User: The target is a DUF86 domain-containing protein from the Terrabacteria group: MNERIRSILEHILEDAKDIIAFSQAVGTLEELRKNSLVKKGVVMSLLNIGELASKLPSEFTGEHSQVPWRSMVGMRNFAAHGYHIMNLEIVWDTAQTAIPELIDFIEDILKKGN

The starting binder is a nanobody, numbered sequentially along its chain: EVQLVESGGGLVQPGGSLRLSCVGSGRNFNSYSLGWYRQAPGQEPEFLARISSVGRTRYADSVKGRFTISRDLAKSTVYLQMDYLKPEDTAVYYCNALLPFTNEEAWGQGTQVTVSS

Predicted complex (target, then binder):
Amino acid sequence: MNERIRSILEHILEDAKDIIAFSQAVGTLEELRKNSLVKKGVVMSLLNIGELASKLPSEFTGEHSQVPWRSMVGMRNFAAHGYHIMNLEIVWDTAQTAIPELIDFIEDILKKGN
Amino acid sequence: EVQLVESGGGLVQPGGSLRLSCVGSGRNFNSYSLGWYRQAPGQEPEFLARISSVGRTRYADSVKGRFTISRDLAKSTVYLQMDYLKPEDTAVYYCNALLPFTNEEAWGQGTQVTVSS
Repeated sequence: MNERIRSILEHILEDAKDIIAFSQAVGTLEELRKNSLVKKGVVMSLLNIGELASKLPSEFTGEHSQVPWRSMVGMRNFAAHGYHIMNLEIVWDTAQTAIPELIDFIEDILKKGN
Repeated sequence: EVQLVESGGGLVQPGGSLRLSCVGSGRNFNSYSLGWYRQAPGQEPEFLARISSVGRTRYADSVKGRFTISRDLAKSTVYLQMDYLKPEDTAVYYCNALLPFTNEEAWGQGTQVTVSS
């Protein structure tokens, strides 16, 4: 595996794990709504994931189409320009369901790419 | 563009069981995360359960052990099996679809569940 691609994937994984930790710190969507620091942490981490995903070659993303790379890149644009209009229910559900799946996928890719 | 239609609600006695169904349609529906919420009159909506496109599930503490979410990708359907129902489970139950990493969300019209003697 290309060292640049590996580095991108490792940083995506780090940001995804940060989202897990941040969401666990508040525990519920109700508490997330009240916590500006955690909201900003989760949204910034999603933005970073999208930015990193945008740097992956289309050949690589095509080989791993089970990961929603296009949607992740699109989230970067919303996070950067529309933080206050983002639907927190969607943000929370992404953190609770899609982020654990992303972690599993990235870890599997990194394991097999050795 | 995703559309959801719930069914299976009704009147049931305390301790009884009920299975809700939600049939979805629309482009790329199988990639959506599907969930169930409920709302009783005068109450805030309550998250109950969610299932990802690959089958990972999550439950609210209030229904763990009594409610089970599942999906049938071939039928584009998500289910909520509700066991040992209590009067406090009385509410309108809504199906929800979310496309991860987006602002794309869809809701069904809801189905009434009434738990009463």

Where do they meet?

Expert: On a mostly helical surface. In the binder's CDR3, Phe101 sits among the target's Leu46, Pro68, Met72, Met75 and Ile99. In CDR2, Arg50 and Arg58 form salt bridges with target Asp93. Every structure and outcome here is computed, with no measured affinity behind it.

User: Is the effect of Arg58Ser, Phe101Thr and Asn103Tyr on affinity positive, negative or null?

Expert: Negative, by prediction, with no reliable pose. Serine cannot keep the binder's Arg58 salt bridge, and threonine probably underfills the hydrophobic pocket around Phe101. The starting design remains the incumbent, the best so far.

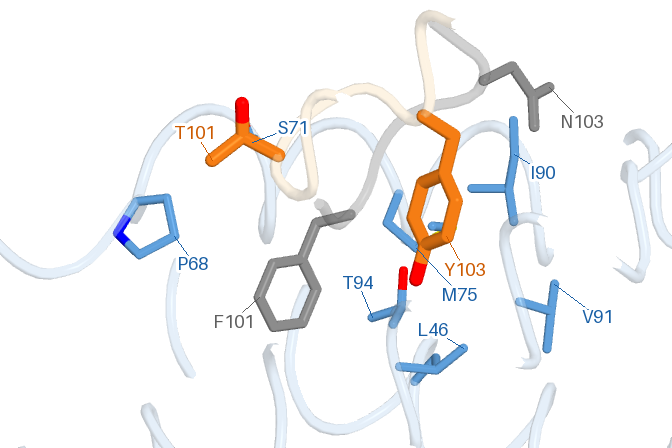
Phe101Thr and Asn103Tyr overlaid on the earlier pose, with old side chains gray, new ones orange, and target residues including Met75 and Ile90 blue. Each close-up shows one of several predicted models, with close polar atoms joined by dashes; the description keeps to bonds found in a majority of the models.

User: Do Ser33Leu, Ser52Gly and Glu105Gln enhance binding?

Expert: Yes, predicted binding improves greatly, and all three carry forward. In CDR1, leucine packs against target Asp93, Thr97 and Ala98, where serine only grazed Thr97. Gly52 gives up a hydrogen bond to target Glu101, but binder Ser53 and Val54 gain bonds to it, perhaps because the loop settles closer. Gln105 meets target Ile90. No single mutation can take the credit.

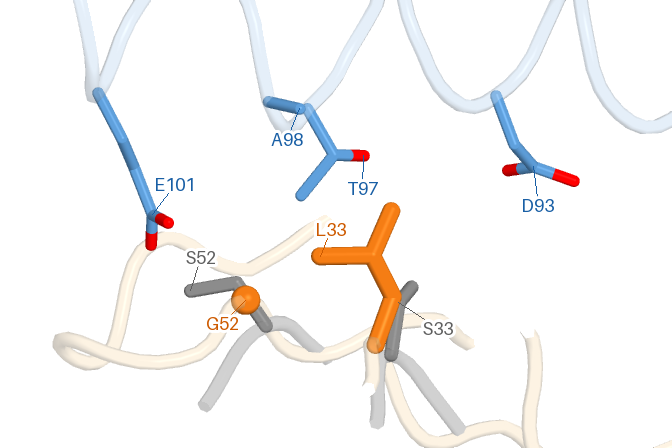
Ser33Leu and Ser52Gly beside target Asp93, Thr97, Ala98 and Glu101.

User: How does Leu33Asn, Arg56Lys and Arg58Lys rank against the incumbent?

Expert: The incumbent is predicted to bind far more strongly, and the variant has no dependable pose. Lysine keeps the charge but may not reproduce the arginines' bridges to target Asp104 and Asp93, while asparagine makes a hydrophobic contact polar.

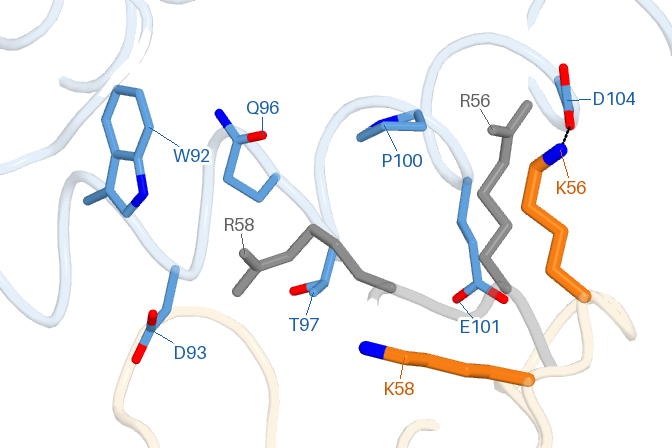
Arg56Lys and Arg58Lys near target Asp93, Glu101 and Asp104.

User: What's the verdict on Leu33Gln, Gly52Tyr and Ser53Asn?

Expert: Unfavorable: much weaker modelled binding, with placement uncertain. Tyrosine may crowd the CDR2 turn that holds target Glu101, and glutamine may pack less well than leucine.

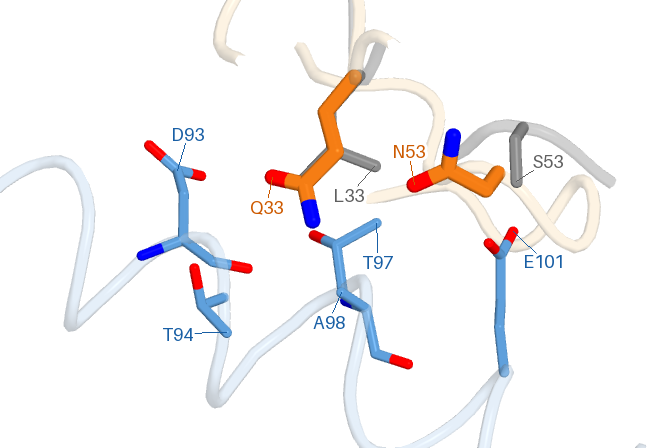
Ser53Asn and Leu33Gln overlaid on the earlier pose, near target Thr97 and Glu101.

User: Would you keep or drop Arg58Leu with Phe101Glu?

Expert: Drop it; predicted binding suffers badly and no convincing pose emerges. Leucine cannot pair with target Asp93, and glutamate would bury a charge in the hydrophobic pocket.

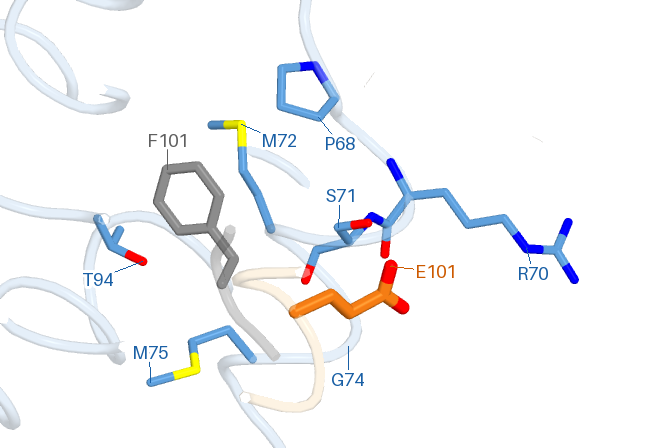
Phe101Glu overlaid on the earlier pose, among target Pro68, Met72 and Met75.

User: What is the effect of Arg50Tyr, Gly52Val and Ser53Arg?

Expert: Strongly negative in the prediction, without a trustworthy pose. Tyrosine removes a charge partner of target Asp93, and the two bulkier residues could disrupt the turn's hydrogen bonds to target Glu101.

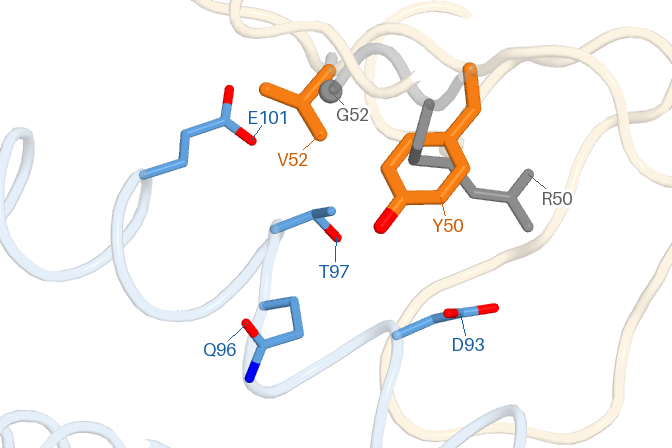
Arg50Tyr and Gly52Val beside target Asp93, Thr97 and Glu101.

User: Do Leu33Ser, Ser53Asn and Gly55Leu enhance binding?

Expert: No, expected binding falls sharply and the pose is unresolved. Serine gives back the leucine's packing. Binder Gly55 bonds to target Glu101 through its backbone, possibly in a shape leucine adopts poorly.

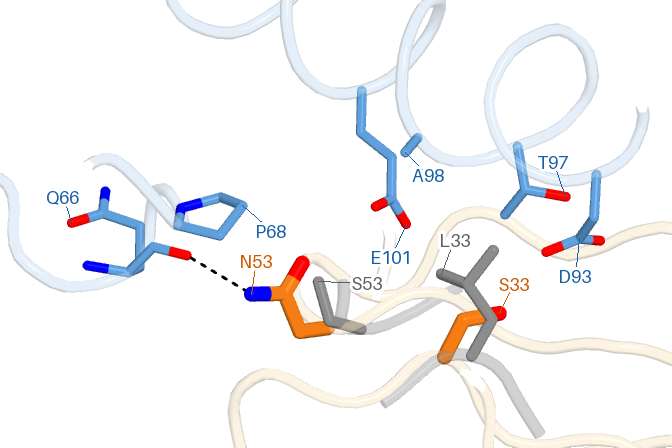
Leu33Ser and Ser53Asn near target Thr97, Ala98 and Glu101.

User: Which binds more strongly, the incumbent or Gly55Ala, Leu98Val and Phe101Leu?

Expert: The incumbent, by a wide predicted margin; the variant cannot be placed reliably. Valine may fall short of target Ile90 and Asp93, which Leu98 touches, and leucine may fill the pocket less fully than the ring.

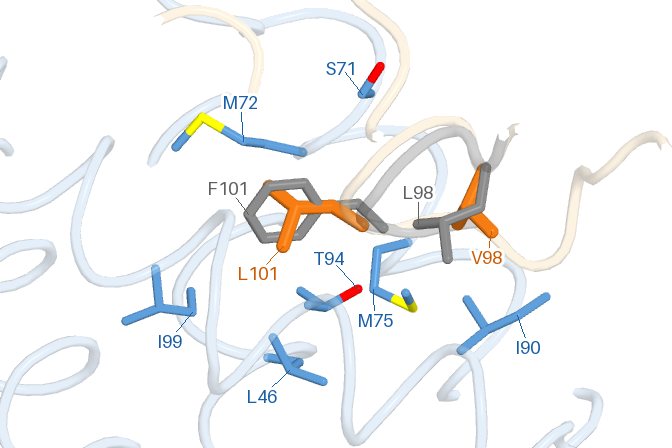
Phe101Leu and Leu98Val among target Leu46, Met75 and Ile90.

User: What's the verdict on Arg50His, Val54Gly and Pro100Ser?

Expert: Unfavorable: far weaker computed binding and no settled pose. Histidine is a poor substitute in the bridge to target Asp93, and glycine has no side chain to lay on target Phe105. Serine may loosen CDR3 where proline rests on target Thr94 and Ala98.

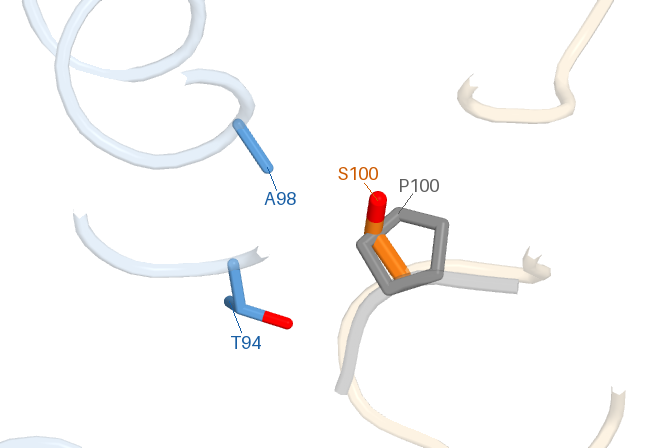
Pro100Ser beside target Thr94 and Ala98.

User: Keep or drop Phe101Ser, Thr102Lys and Asn103Glu?

Expert: Drop it; predicted binding is much worse, with the pose in doubt. Serine would leave the pocket largely empty. Binder Asn103 bonds to the backbone of target Ile85 and Asn87, and glutamate lacks its amide donor.

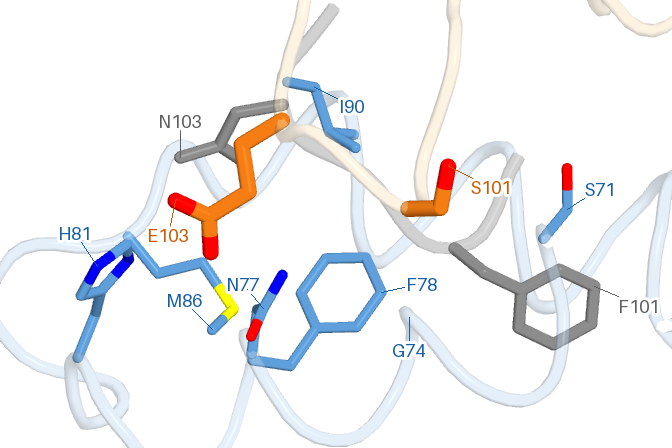
Phe101Ser and Asn103Glu near target Ser71, Phe78 and Met86.

User: Are Arg58Leu, Leu99Tyr and Phe101Thr positive, negative or null?

Expert: Heavily negative, as modelled, with no credible pose. Binder Leu99 hardly reaches the target, so losing the salt bridge and the buried ring is the likelier explanation.

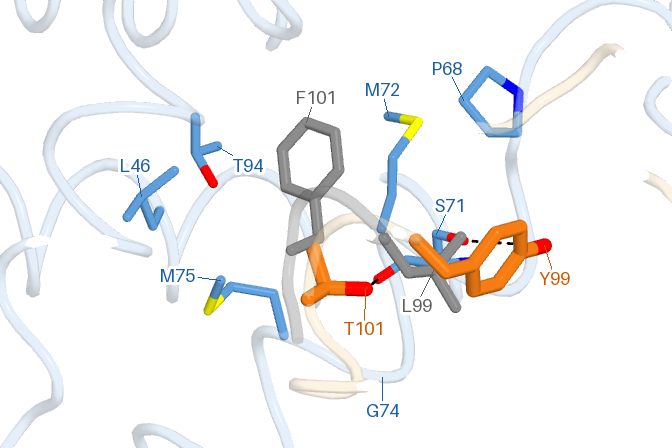
Phe101Thr and Leu99Tyr near target Pro68, Ser71 and Met75.

User: Do Val54Arg, Arg58Lys and Asn103Leu enhance binding?

Expert: No, predicted binding drops steeply and placement is unreliable. Leucine cannot make asparagine's side-chain hydrogen bonds to the target backbone, and arginine puts a charge where valine meets target Phe105 and Glu101.

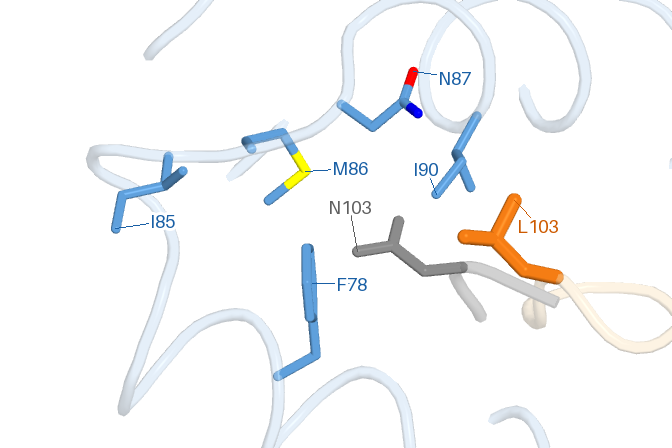
Asn103Leu beside target Phe78, Ile85 and Asn87.

User: How does Leu33Thr with Leu99Phe rank against the incumbent?

Expert: The incumbent is predicted to be far stronger. Thr33 gains a hydrogen bond to target Asp93 but loses Ala98, while Phe99 only brushes target Ser71. Binder Ser53, Pro100 and Asn103 also shed contacts, suggesting a poorer overall fit that the new bond cannot offset.

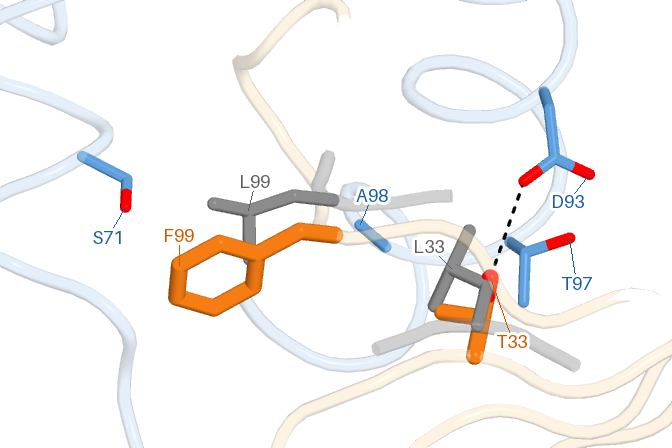
Leu33Thr and Leu99Phe near target Ser71, Asp93, Thr97 and Ala98.

User: What's the verdict on Leu33Ser with Phe101Asp?

Expert: Unfavorable: much weaker expected binding, and no firm pose. Both hydrophobic contacts become small and polar, and burying aspartate's charge is probably costly.

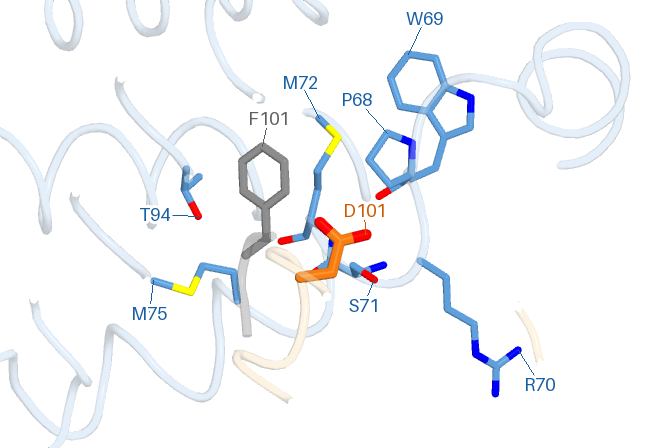
Phe101Asp overlaid on the earlier pose, near target Pro68, Met72 and Met75.

User: Would you keep Leu33Tyr with Phe101His?

Expert: Drop it; modelled binding suffers greatly and the pose is uncertain. Histidine keeps a ring but may be too polar for the pocket, while tyrosine may be too large against target Thr97 and Ala98.

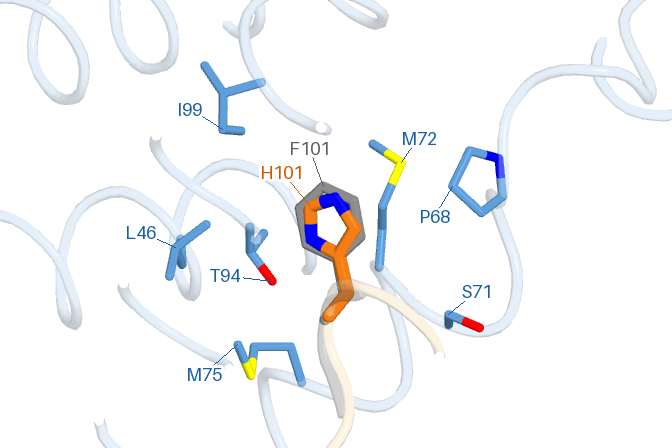
Phe101His among target Leu46, Met72, Met75 and Ile99.

User: What is the effect of Val54Phe, Arg56Tyr and Asn103Gln?

Expert: Positive, by prediction, making this the incumbent. Phe54 extends its packing to target Gln66 and Val67. Tyr56 still lies against target Pro100 and Glu101, without the bridge to Asp104. Gln103 adds packing on target Met86 and Asn87 but loses the bond to Ile85, and binder Ser53 loses one to target Glu101. Broader packing plausibly outweighs these polar losses.

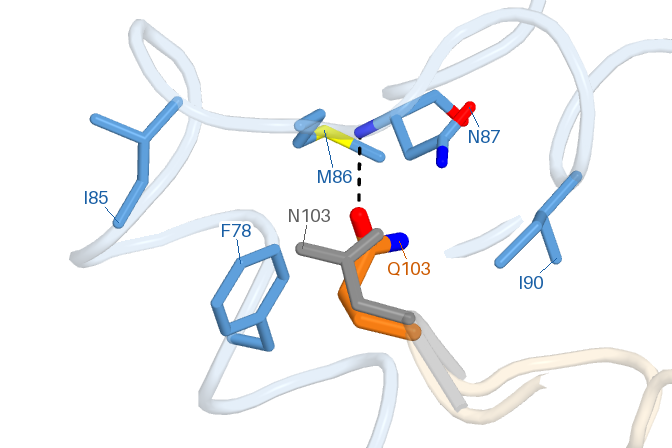
Asn103Gln beside target Phe78, Ile85, Met86 and Asn87.

User: Do Arg58Gln, Pro100Ser and Thr102Tyr enhance binding?

Expert: No, predicted binding is greatly reduced. Gln58 bonds to the backbone of target Gln96 but forfeits the Asp93 bridge. Ser100 only skims target Thr94 and Ala98, where proline packed, and Tyr102 trades target Ser71 for Gly74. The new contacts apparently cannot cover the losses.

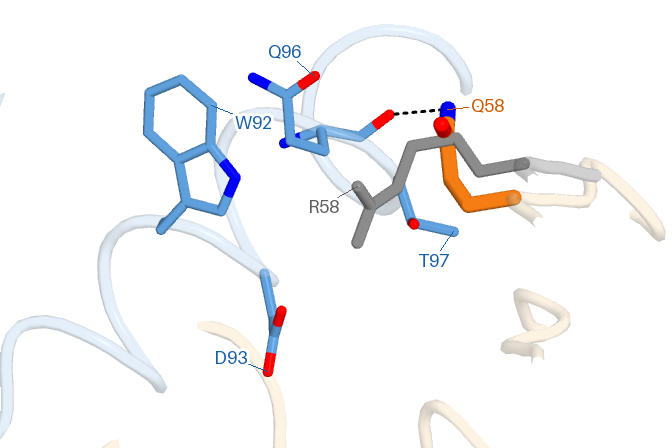
Arg58Gln near target Asp93, Gln96 and Thr97.

User: Which binds more strongly in this round, the incumbent or Leu98Ile with Gln103Asn?

Expert: The variant is predicted to be stronger, and both mutations stay. Asn103 restores the bond to the backbone of target Ile85 while keeping the packing on Phe78, Met86 and Asn87. Ile98 touches target Ile90 and Asp93 as leucine did, so the contacts leave its contribution unclear.

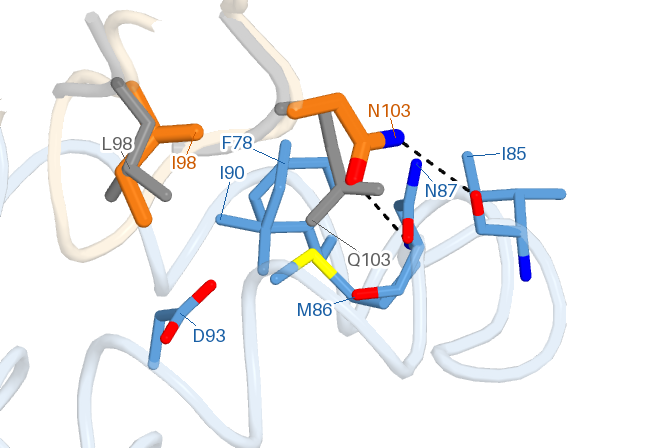
Gln103Asn and Leu98Ile near target Phe78, Ile85, Asn87 and Ile90.

User: Which design is best overall?

Expert: That one, with a confidently modelled interface and far better predicted binding than the start. It carries Ser33Leu, Ser52Gly, Val54Phe, Arg56Tyr, Leu98Ile and Glu105Gln.

Its sequence is: EVQLVESGGGLVQPGGSLRLSCVGSGRNFNSYLLGWYRQAPGQEPEFLARIGSFGYTRYADSVKGRFTISRDLAKSTVYLQMDYLKPEDTAVYYCNAILPFTNEQAWGQGTQVTVSS

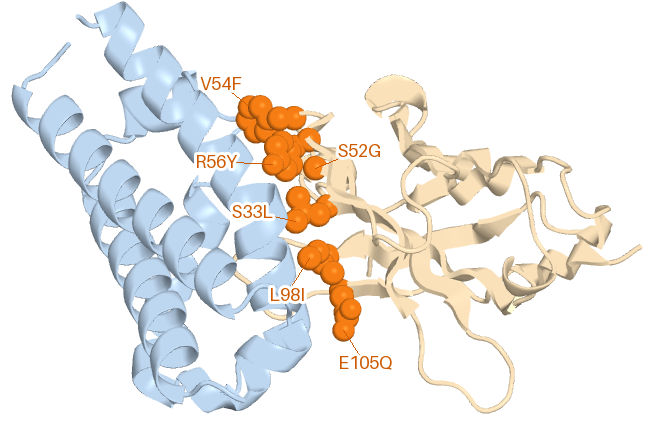
The final complex, target pale blue and binder pale orange, with side chains that differ from the start as orange spheres.

User: What does this target want from a binder?

Expert: The predictions favor binder Phe101 in the hydrophobic pocket, beside Pro100, and Leu33 against target Thr97 and Ala98. They favor arginines at binder positions 50 and 58 to pair with target Asp93. In CDR2, glycines at 52 and 55 and aromatics at 54 and 56 suit a turn whose backbone holds target Glu101. In CDR3, Ile98 covers target Ile90, and Asn103 bonds to the backbone of the target's Ile85 to Asn87 stretch.

Because mutations come in groups, each preference is an inference. Still, the predictions argue against smaller or polar residues at binder position 101, polar ones at 33, bulk at 52 and 55, and giving up either salt bridge to target Asp93.